Substitutions in a nanobody against Head closure Hc1

The target is Head closure Hc1: MAKYDYAGAEKRARKQIDRYGTKYEGVRPAYVYRDESGKEVKVPQGTVSAVGLPVDFGFAEYQNLGVSVGDVKFICYSDDVLKVGDRFTLLGKTFRIKDPRPVAPGGSTIVYRCHMTGV

The starting nanobody, numbered sequentially along its chain: QVQLVETGGGSVQAGDSLTLSCAASERISSIVLIGWYRQVPGKEREPVAALGLILGSTNYADSVEGRFTISRDNAKNTMYLRMSSLKPEDTAVYYCAALWADSRGKLTFYWGQGTQVTVSS

A model of the two together, with the target as the first chain:
Amino acid sequence: MAKYDYAGAEKRARKQIDRYGTKYEGVRPAYVYRDESGKEVKVPQGTVSAVGLPVDFGFAEYQNLGVSVGDVKFICYSDDVLKVGDRFTLLGKTFRIKDPRPVAPGGSTIVYRCHMTGV
Amino acid sequence: QVQLVETGGGSVQAGDSLTLSCAASERISSIVLIGWYRQVPGKEREPVAALGLILGSTNYADSVEGRFTISRDNAKNTMYLRMSSLKPEDTAVYYCAALWADSRGKLTFYWGQGTQVTVSS
């Protein structure tokens, strides 16, 4: 049996997103954590990028994901690892990733179906 | 309170086309998602097609993609499902469904009464 072609699937998904999507530059907020010795470490604000587009959620997503009025789905790909709290301006409004929801059939993320909520 | 009224069901032959309509009692702009489910006897209702009213995105079940088209007429407050290349497997009761948000953002599903579609060989 032929193995699933993860590299080909990624390429096809990116091509489809490129057809309808736009590049977005986003912001990763600063944060603080404690290292193994208990020392406080401050990580400054960073940048992330993604290529994608906002779309509506479907019925199943509204039923299962706790979607609030005003939330949008952001279908995208990124060379960054997208995380909760990353911010993008979509449709002239700032959203944050509530849940990145990666599509990773072979363990490597092909695309994201981010649940975006307003900031 | 949203009321949904379906029309357009009926009996047709395989390969025929049929258009279902769903009229909503509230303005469509107050509804966040509207679309169709169907139910085959002995099975649970399954989603068929949905139209998001915030961005205009469409979603289709794999079994109907390429054959069914959802659309709307805002002036008539009505949504349509054009079904082409119908198959006997499309035989079901079709339900219009809507997701409505109240002033506090609480989401409620509303269902129509259903309309029978029968596709003969």
């Amino acid at each position: 049996m032929a193995k699933y072609d993860y590299a080909g699937a990624e390429k096809r998904a990116r091509k489809q997103i490129d057809r309808y999507g736009t590049k977005y530059e986003g912001v990763r907020p600063a944060y603080v954590y404690r290292d193994e010795s208990g020392k406080e470490v401050k990580v400054p604000q960073g940048t992330v990028s993604a290529v994608g587009l906002p779309v509506d959620f479907g019925f199943a997503e509204y039923q299962n994901l706790g979607v609030s009025v005003g939330d949008v789905k952001f279908i995208c790909y990124s060379d960054d690892v997208l995380k909760v709290g990353d911010r993008f301006t979509l449709l002239g409004k700032t959203f944050r990733i509530k849940d990145p929801r990666p599509v990773a059939p072979g363990g490597s993320t092909i695309v994201y179906r981010c649940h975006m909520t307003g900031v | 309170q949203v009321q949904l009224v379906e029309t357009g069901g009926g009996s047709v032959q395989a390969g025929d086309s049929l258009t279902l309509s769903c009229a909503a009692s509230e303005r469509i702009s107050s509804i966040v998602l509207i679309g169709w489910y169907r139910q085959v006897p002995g099975k649970e209702r399954e989603p068929v097609a949905a139209l998001g009213l915030i961005l205009g995105s469409t979603n289709y079940a794999d079994s109907v993609e390429g054959r069914f088209t959802i659309s709307r007429d805002n002036a008539k407050n009505t949504m349509y499902l054009r079904m082409s290349s119908l198959k006997p497997e499309d035989t079901a009761v079709y339900y219009c469904a809507a997701l409505w948000a109240d002033s506090r953002g609480k989401l409620t599903f509303y269902w129509g009464q259903g309309t029978q579609v029968t596709v003969s060989s």

Every structure and every verdict on binding here comes from prediction, and none has been measured.

The first mutant, G52H in CDR2, ranks far worse than the starting design. Binder Gly52 only grazes target Asp56, and with histidine there the nanobody has no reliable placement on the target. A bulky ring may not fit where glycine has no side chain at all. The starting design remains the current lead.

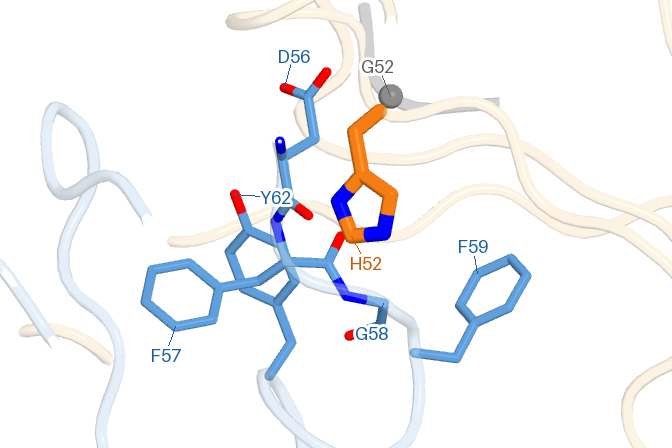
G52H laid onto the earlier pose near target Asp56, Phe57 and Tyr62, with the old residue gray, the new one orange and the target's residues blue. Only one of the repeated predictions is pictured each time, with dashes for its possible hydrogen bonds; some don't hold up in repeat predictions, and the text doesn't count them.

Pairing S30G in CDR1 with A50E in CDR2 is predicted to boost binding. Position 30 makes no steady target contact either way. Glu50 lies against target Phe59, as the alanine did, and adds a hydrogen bond to its backbone. Phe59 begins a helix, where exposed backbone amides suit a carboxylate, so this bond could explain the gain, though the substitutions are not tested separately. Both enter the current lead.

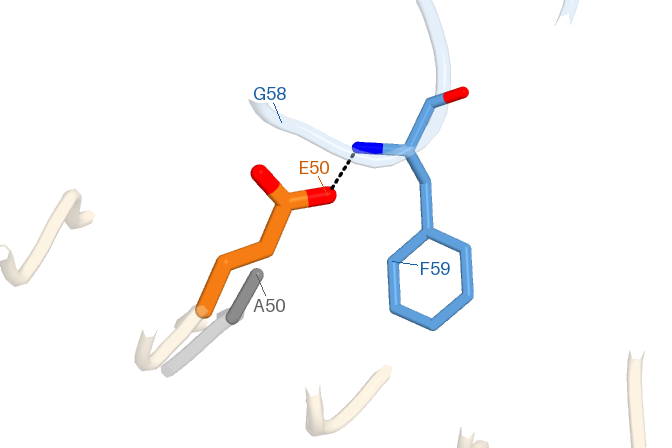
A50E beside target Gly58 and Phe59.

With G35I in CDR1 and A97I in CDR3, computed binding goes down sharply. In the lead, Ala97 rests against target Phe59 and Gly35 just reaches it, whereas the mutant yields no trustworthy complex. The branched side chains may fill space that the target's ring needs.

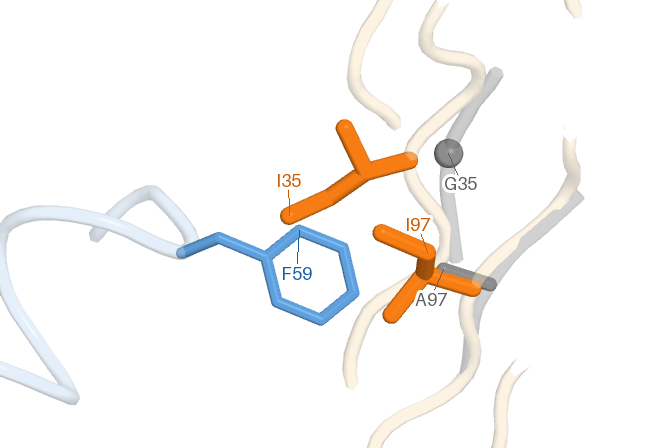
G35I and A97I overlaid on the earlier pose around target Phe59.

A mutant carrying I34L in CDR1 and G105L and F109L in CDR3 ranks worse. Position 34 still only brushes target Phe59, and Leu105 gains packing against target Val69. Leu109 keeps the contact with Phe59 but loses target Gln63. Giving up the aromatic ring may cost more than the new packing returns, but the effects cannot be separated.

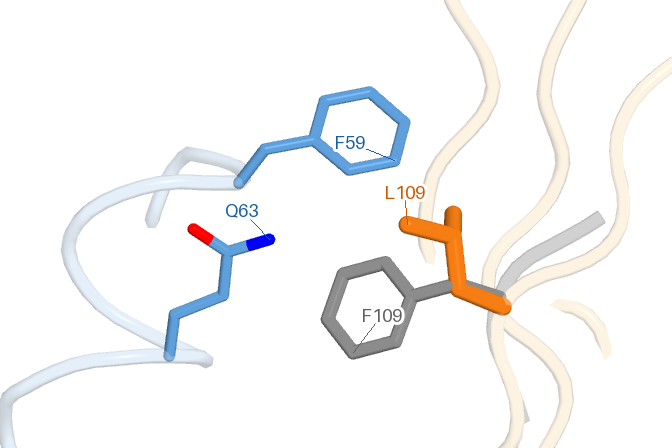
F109L with target Phe59 and Gln63.

I34S in CDR1 with A98R in CDR3 is expected to hurt badly. Both original residues have only marginal contact with target Phe59, so the contacts do little to explain why the mutant cannot be placed confidently. Polar replacements might disturb the nanobody's own core.

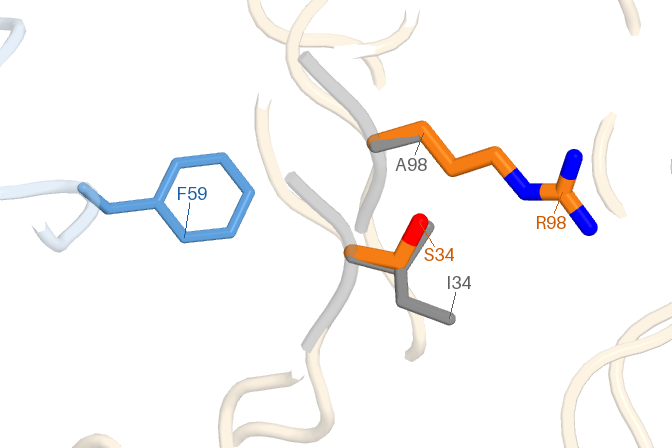
I34S and A98R on the earlier pose, with target Phe59.

Combining I34S with L55R in CDR2 is predicted to destabilize the complex severely. Binder Leu55 nestles against target Pro54, Val55, Asp56 and Leu91, and its backbone hydrogen-bonds to Asp56. The mutant has no dependable pose. Arginine seems a poor match for this largely nonpolar patch, although Ser34 may share the blame.

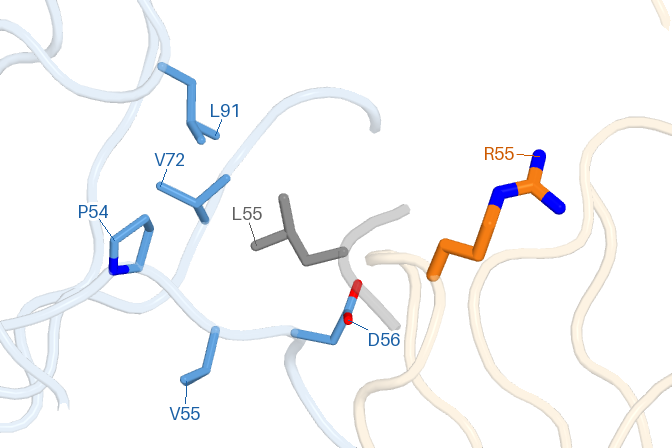
L55R superimposed on the earlier pose among target Pro54, Val55, Asp56 and Leu91.

G35S in CDR1 together with S57P in CDR2 ranks far worse. Binder Ser57 lies against target Val55 and Asp56 and hydrogen-bonds to Asp56 through both backbone and side chain, while Gly35 skims target Phe59. Proline has neither a hydroxyl nor an amide hydrogen, which could explain why no convincing complex emerges. Crowding by Ser35 is also possible.

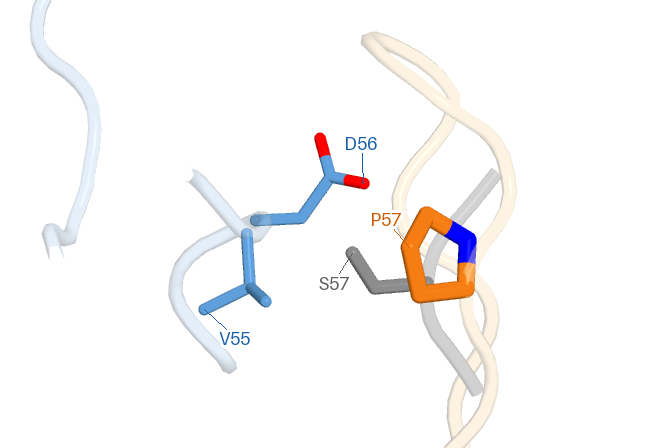
S57P set on the earlier pose beside target Val55 and Asp56.

On its own, G52N in CDR2 is predicted to diminish binding greatly. The light contact of Gly52 with target Asp56 again gives way to an uncertain placement. Since both asparagine and histidine fare badly, this position probably depends on glycine's small size or backbone freedom.

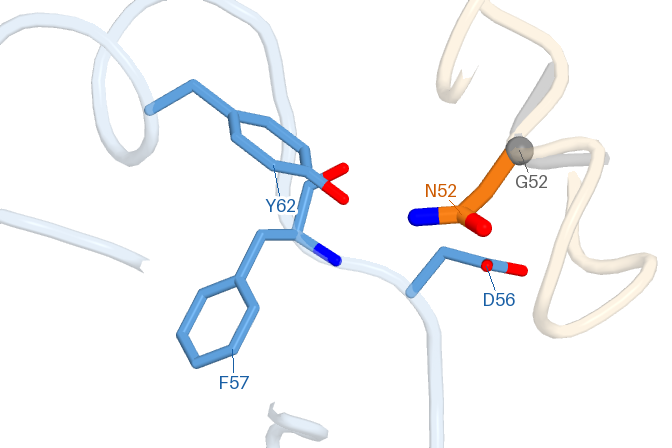
G52N on the earlier pose near target Asp56, Phe57 and Tyr62.

Computed binding goes up with I54R in CDR2. Ile54 uses its backbone to hydrogen-bond to target Asp56. Arg54 instead lies against target Gly70 and hydrogen-bonds to the backbone of Gly70 and Asp71. Its long side chain, tipped with hydrogen-bond donors, appears well suited to reaching the carbonyls of this loop. The current lead now carries S30G, A50E and I54R.

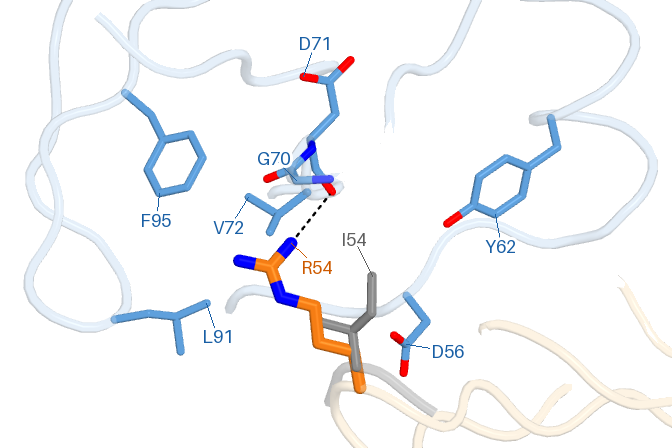
I54R with target Asp56, Gly70, Asp71 and their neighbors.

The reversion E50A in CDR2, with S103A and F109Y in CDR3, leaves the ranking essentially unchanged. Ala50 keeps its packing against target Phe59 but gives up the backbone hydrogen bond. Ala103 makes faint contact with target Val69, and Tyr109 holds on to Phe59 while losing target Gln63. These changes may be minor or may cancel, and none is carried forward from this mutant.

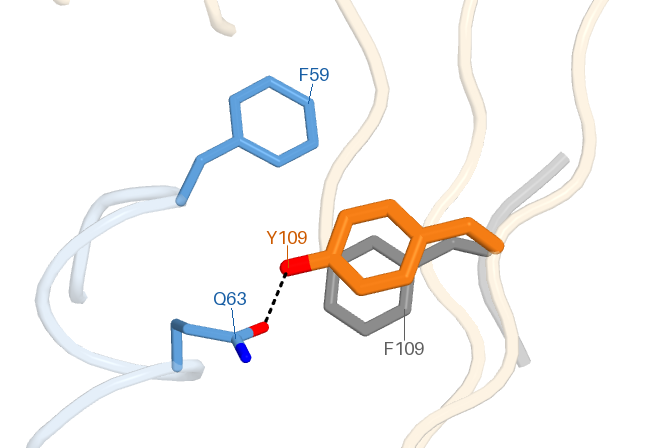
F109Y next to target Phe59 and Gln63.

L33R and I34R in CDR1, plus L99S in CDR3, are expected to hurt a great deal. Both binder leucines press against target Phe59 and Tyr62, with Leu33 also covering Gly58, while Ile34 is peripheral. No reliable binding mode remains. Charged and small polar side chains are probably poor substitutes for the nonpolar surface that meets these rings.

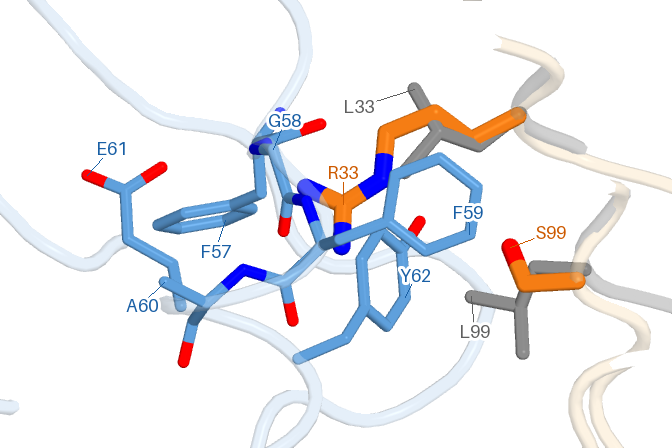
L33R and L99S overlaid on the earlier pose along target residues Phe57 to Tyr62.

A mutant with E50A and L53E in CDR2 and F109Y in CDR3 ranks better. Ala50 and Tyr109 both contact target Phe59, again without the hydrogen bond from position 50 or the packing against target Gln63. Glu53, like the leucine before it, hardly reaches target Asp56. Elsewhere, binder Tyr37 gains a hydrogen bond to Gln63, binder Pro47 meets Phe59, and binder Asn59 meets target Gly58. Arg54 loses its packing against target Gly70 and its bond to Asp71.

Because E50A and F109Y were neutral alongside S103A, L53E is the likeliest source of the difference. Its own contacts do not explain the gain, which may come from a small shift in how the nanobody sits. This mutant becomes the current lead.

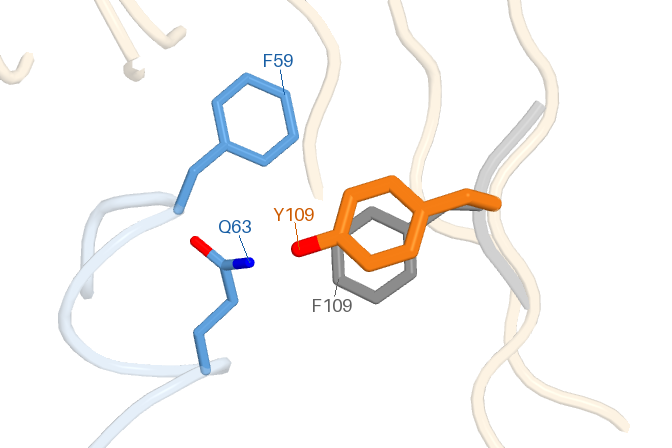
F109Y in the mutant that includes L53E, with target Phe59 and Gln63.

Reverting CDR2 position 54 alone, R54I, sends computed binding steeply down. The hydrogen bond to the backbone of target Gly70 disappears, leaving Ile54 in glancing contact with target Asp56. Binder Tyr37 also loses its bond to target Gln63. This isolates the value of the arginine and suggests that it helps seat the wider interface.

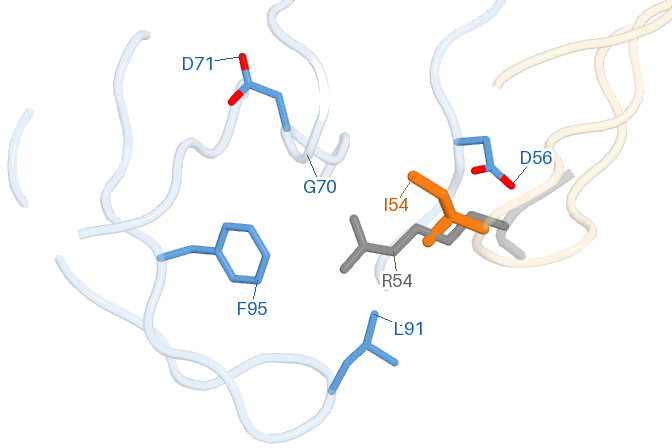
R54I near target Asp56, Gly70 and Asp71.

L55N in CDR2 is predicted to destabilize the complex greatly. Leucine covers target Pro54, Val55, Asp56 and Leu91, but with asparagine the nanobody finds no well-defined position. The two residues are similar in size, so the patch seems to require nonpolar character, in keeping with the earlier mutant containing L55R.

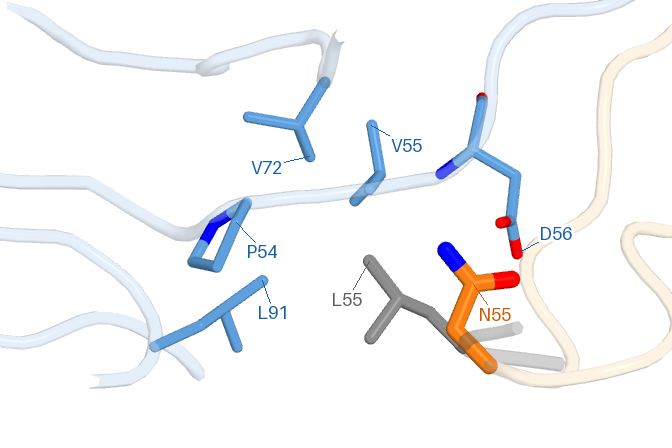
L55N laid onto the earlier pose among target Pro54, Val55, Asp56 and Leu91.

The CDR1 substitution L33P ranks far below the current lead. Leu33 spans target Gly58, Phe59 and Tyr62, and the proline mutant gives no credible arrangement. Proline has less reach and constrains the backbone, and either property could undo the fit against the helix.

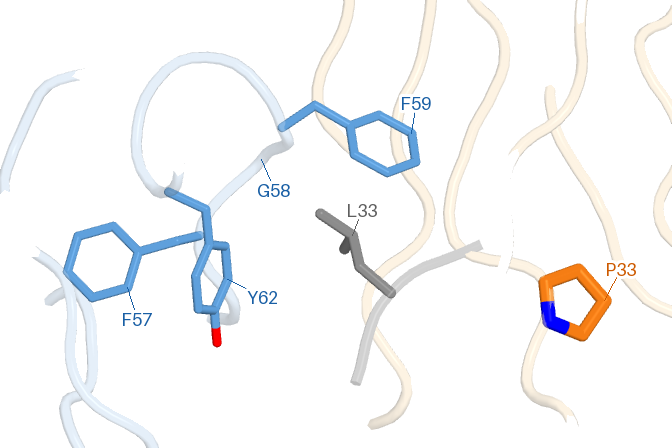
L33P on the earlier pose facing target Gly58, Phe59 and Tyr62.

R54Y in CDR2, with A97F and Y109T in CDR3, is predicted to diminish binding sharply. Tyr54 leans on target Val72 in place of the hydrogen bond to Gly70. Phe97 and Thr109 still contact target Phe59, but binder Pro47 and Ala50 no longer do, and Tyr37 loses its bond to target Gln63. Removing the arginine is already costly alone, and the larger residue at 97 may also displace Phe59 from its pocket.

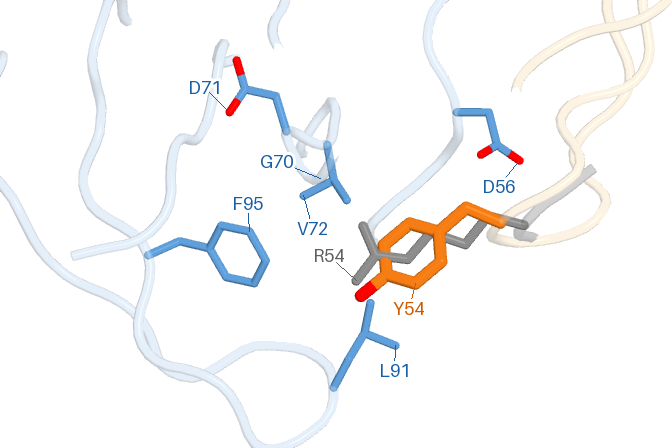
R54Y with target Gly70, Asp71 and Val72.

Computed binding falls a long way with L33A in CDR1, S57F in CDR2 and A97G in CDR3. Leu33 and Ala97 both line the space around target Phe59, and the Ser57 hydroxyl bonds to target Asp56. The mutant's placement is unresolved, plausibly because it thins that lining and removes the hydroxyl at once.

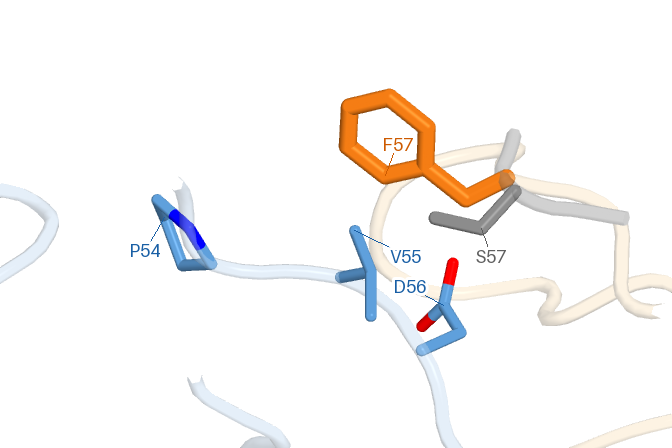
S57F beside target Pro54, Val55 and Asp56.

L33R in CDR1 paired with G56Y in CDR2 is expected to hurt severely. In the lead, Leu33 sits against the target helix and the Gly56 backbone hydrogen-bonds to target Asp56. The mutant cannot be positioned with confidence. A charge in the nonpolar contact, a bulky ring in the CDR2 loop, or both could be responsible.

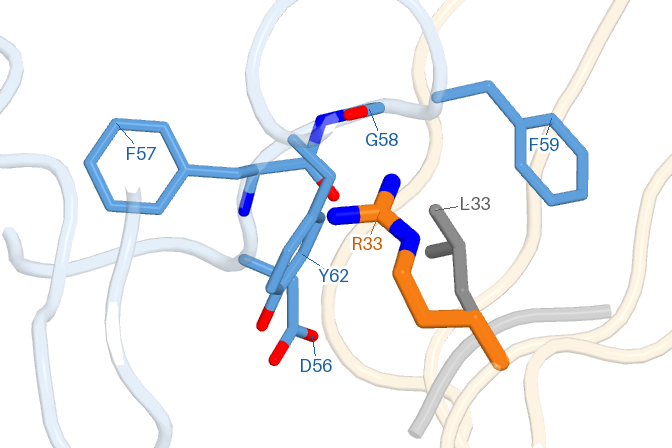
L33R superimposed on the earlier pose near target Gly58, Phe59 and Tyr62.

G52S in CDR2, with A101L and Y109F in CDR3, ranks far worse. Gly52 and Ala101 only skim target Asp56 and Val69, respectively, and Tyr109 rests on target Phe59. The mutant has no reliable pose. Earlier leads tolerate Phe109, while other replacements of Gly52 fare badly, so Ser52 is the main suspect, though Leu101 cannot be excluded.

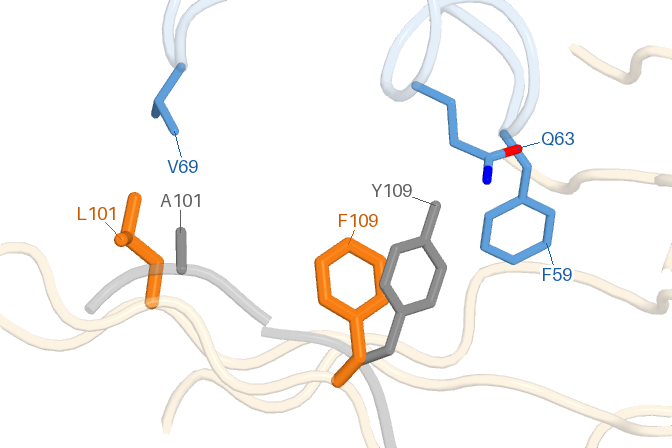
Y109F and A101L on the earlier pose with target Phe59, Gln63 and Val69.

The best design overall carries S30G, L53E, I54R and F109Y, with position 50 back at alanine. It ranks far better than the start, and its interface is predicted with moderate confidence.

Its sequence is: QVQLVETGGGSVQAGDSLTLSCAASERISGIVLIGWYRQVPGKEREPVAALGERLGSTNYADSVEGRFTISRDNAKNTMYLRMSSLKPEDTAVYYCAALWADSRGKLTYYWGQGTQVTVSS

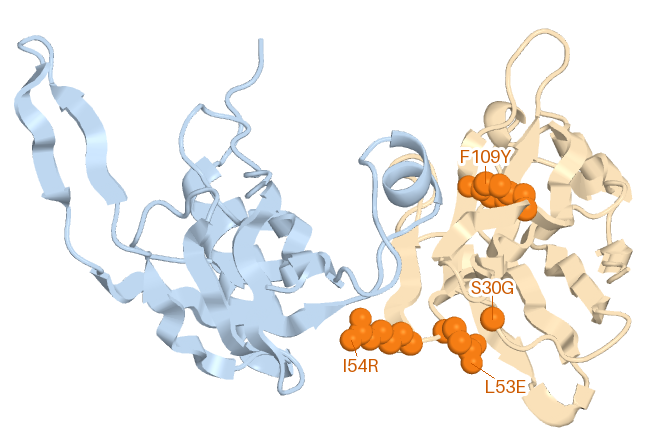
The whole final complex, with the target pale blue, the binder pale orange and the side chains that differ from the start as orange spheres.

The predictions favor a binder that surrounds target Phe59 and Tyr62 with nonpolar surface. Binder Leu33, Tyr37, Pro47, Ala50, Ala97 and an aromatic residue at 109 enclose Phe59, while Val32, Leu33, Leu99 and Leu107 meet Tyr62. Position 50 also accepts glutamate. In CDR2, they favor a nonpolar Leu55 against target Pro54, Val55 and Leu91, with hydrogen bonds to target Asp56 from the backbone of residues 55 to 57 and the Ser57 hydroxyl. Further polar contacts run from binder Arg54 to the backbone of target Gly70, from Tyr37 to target Gln63, and from Asn59 to target Asp56 and Lys73. Arg54 has the most direct support of any substitution, and Glu53 may help indirectly.

The predictions argue against replacing binder Gly52 or Arg54, making position 55 polar, or putting proline at 33. On the weaker evidence of combined substitutions, they also disfavor added bulk at 35 and 97, polar or charged residues at 33, 34 and 99, and the loss of serine at 57.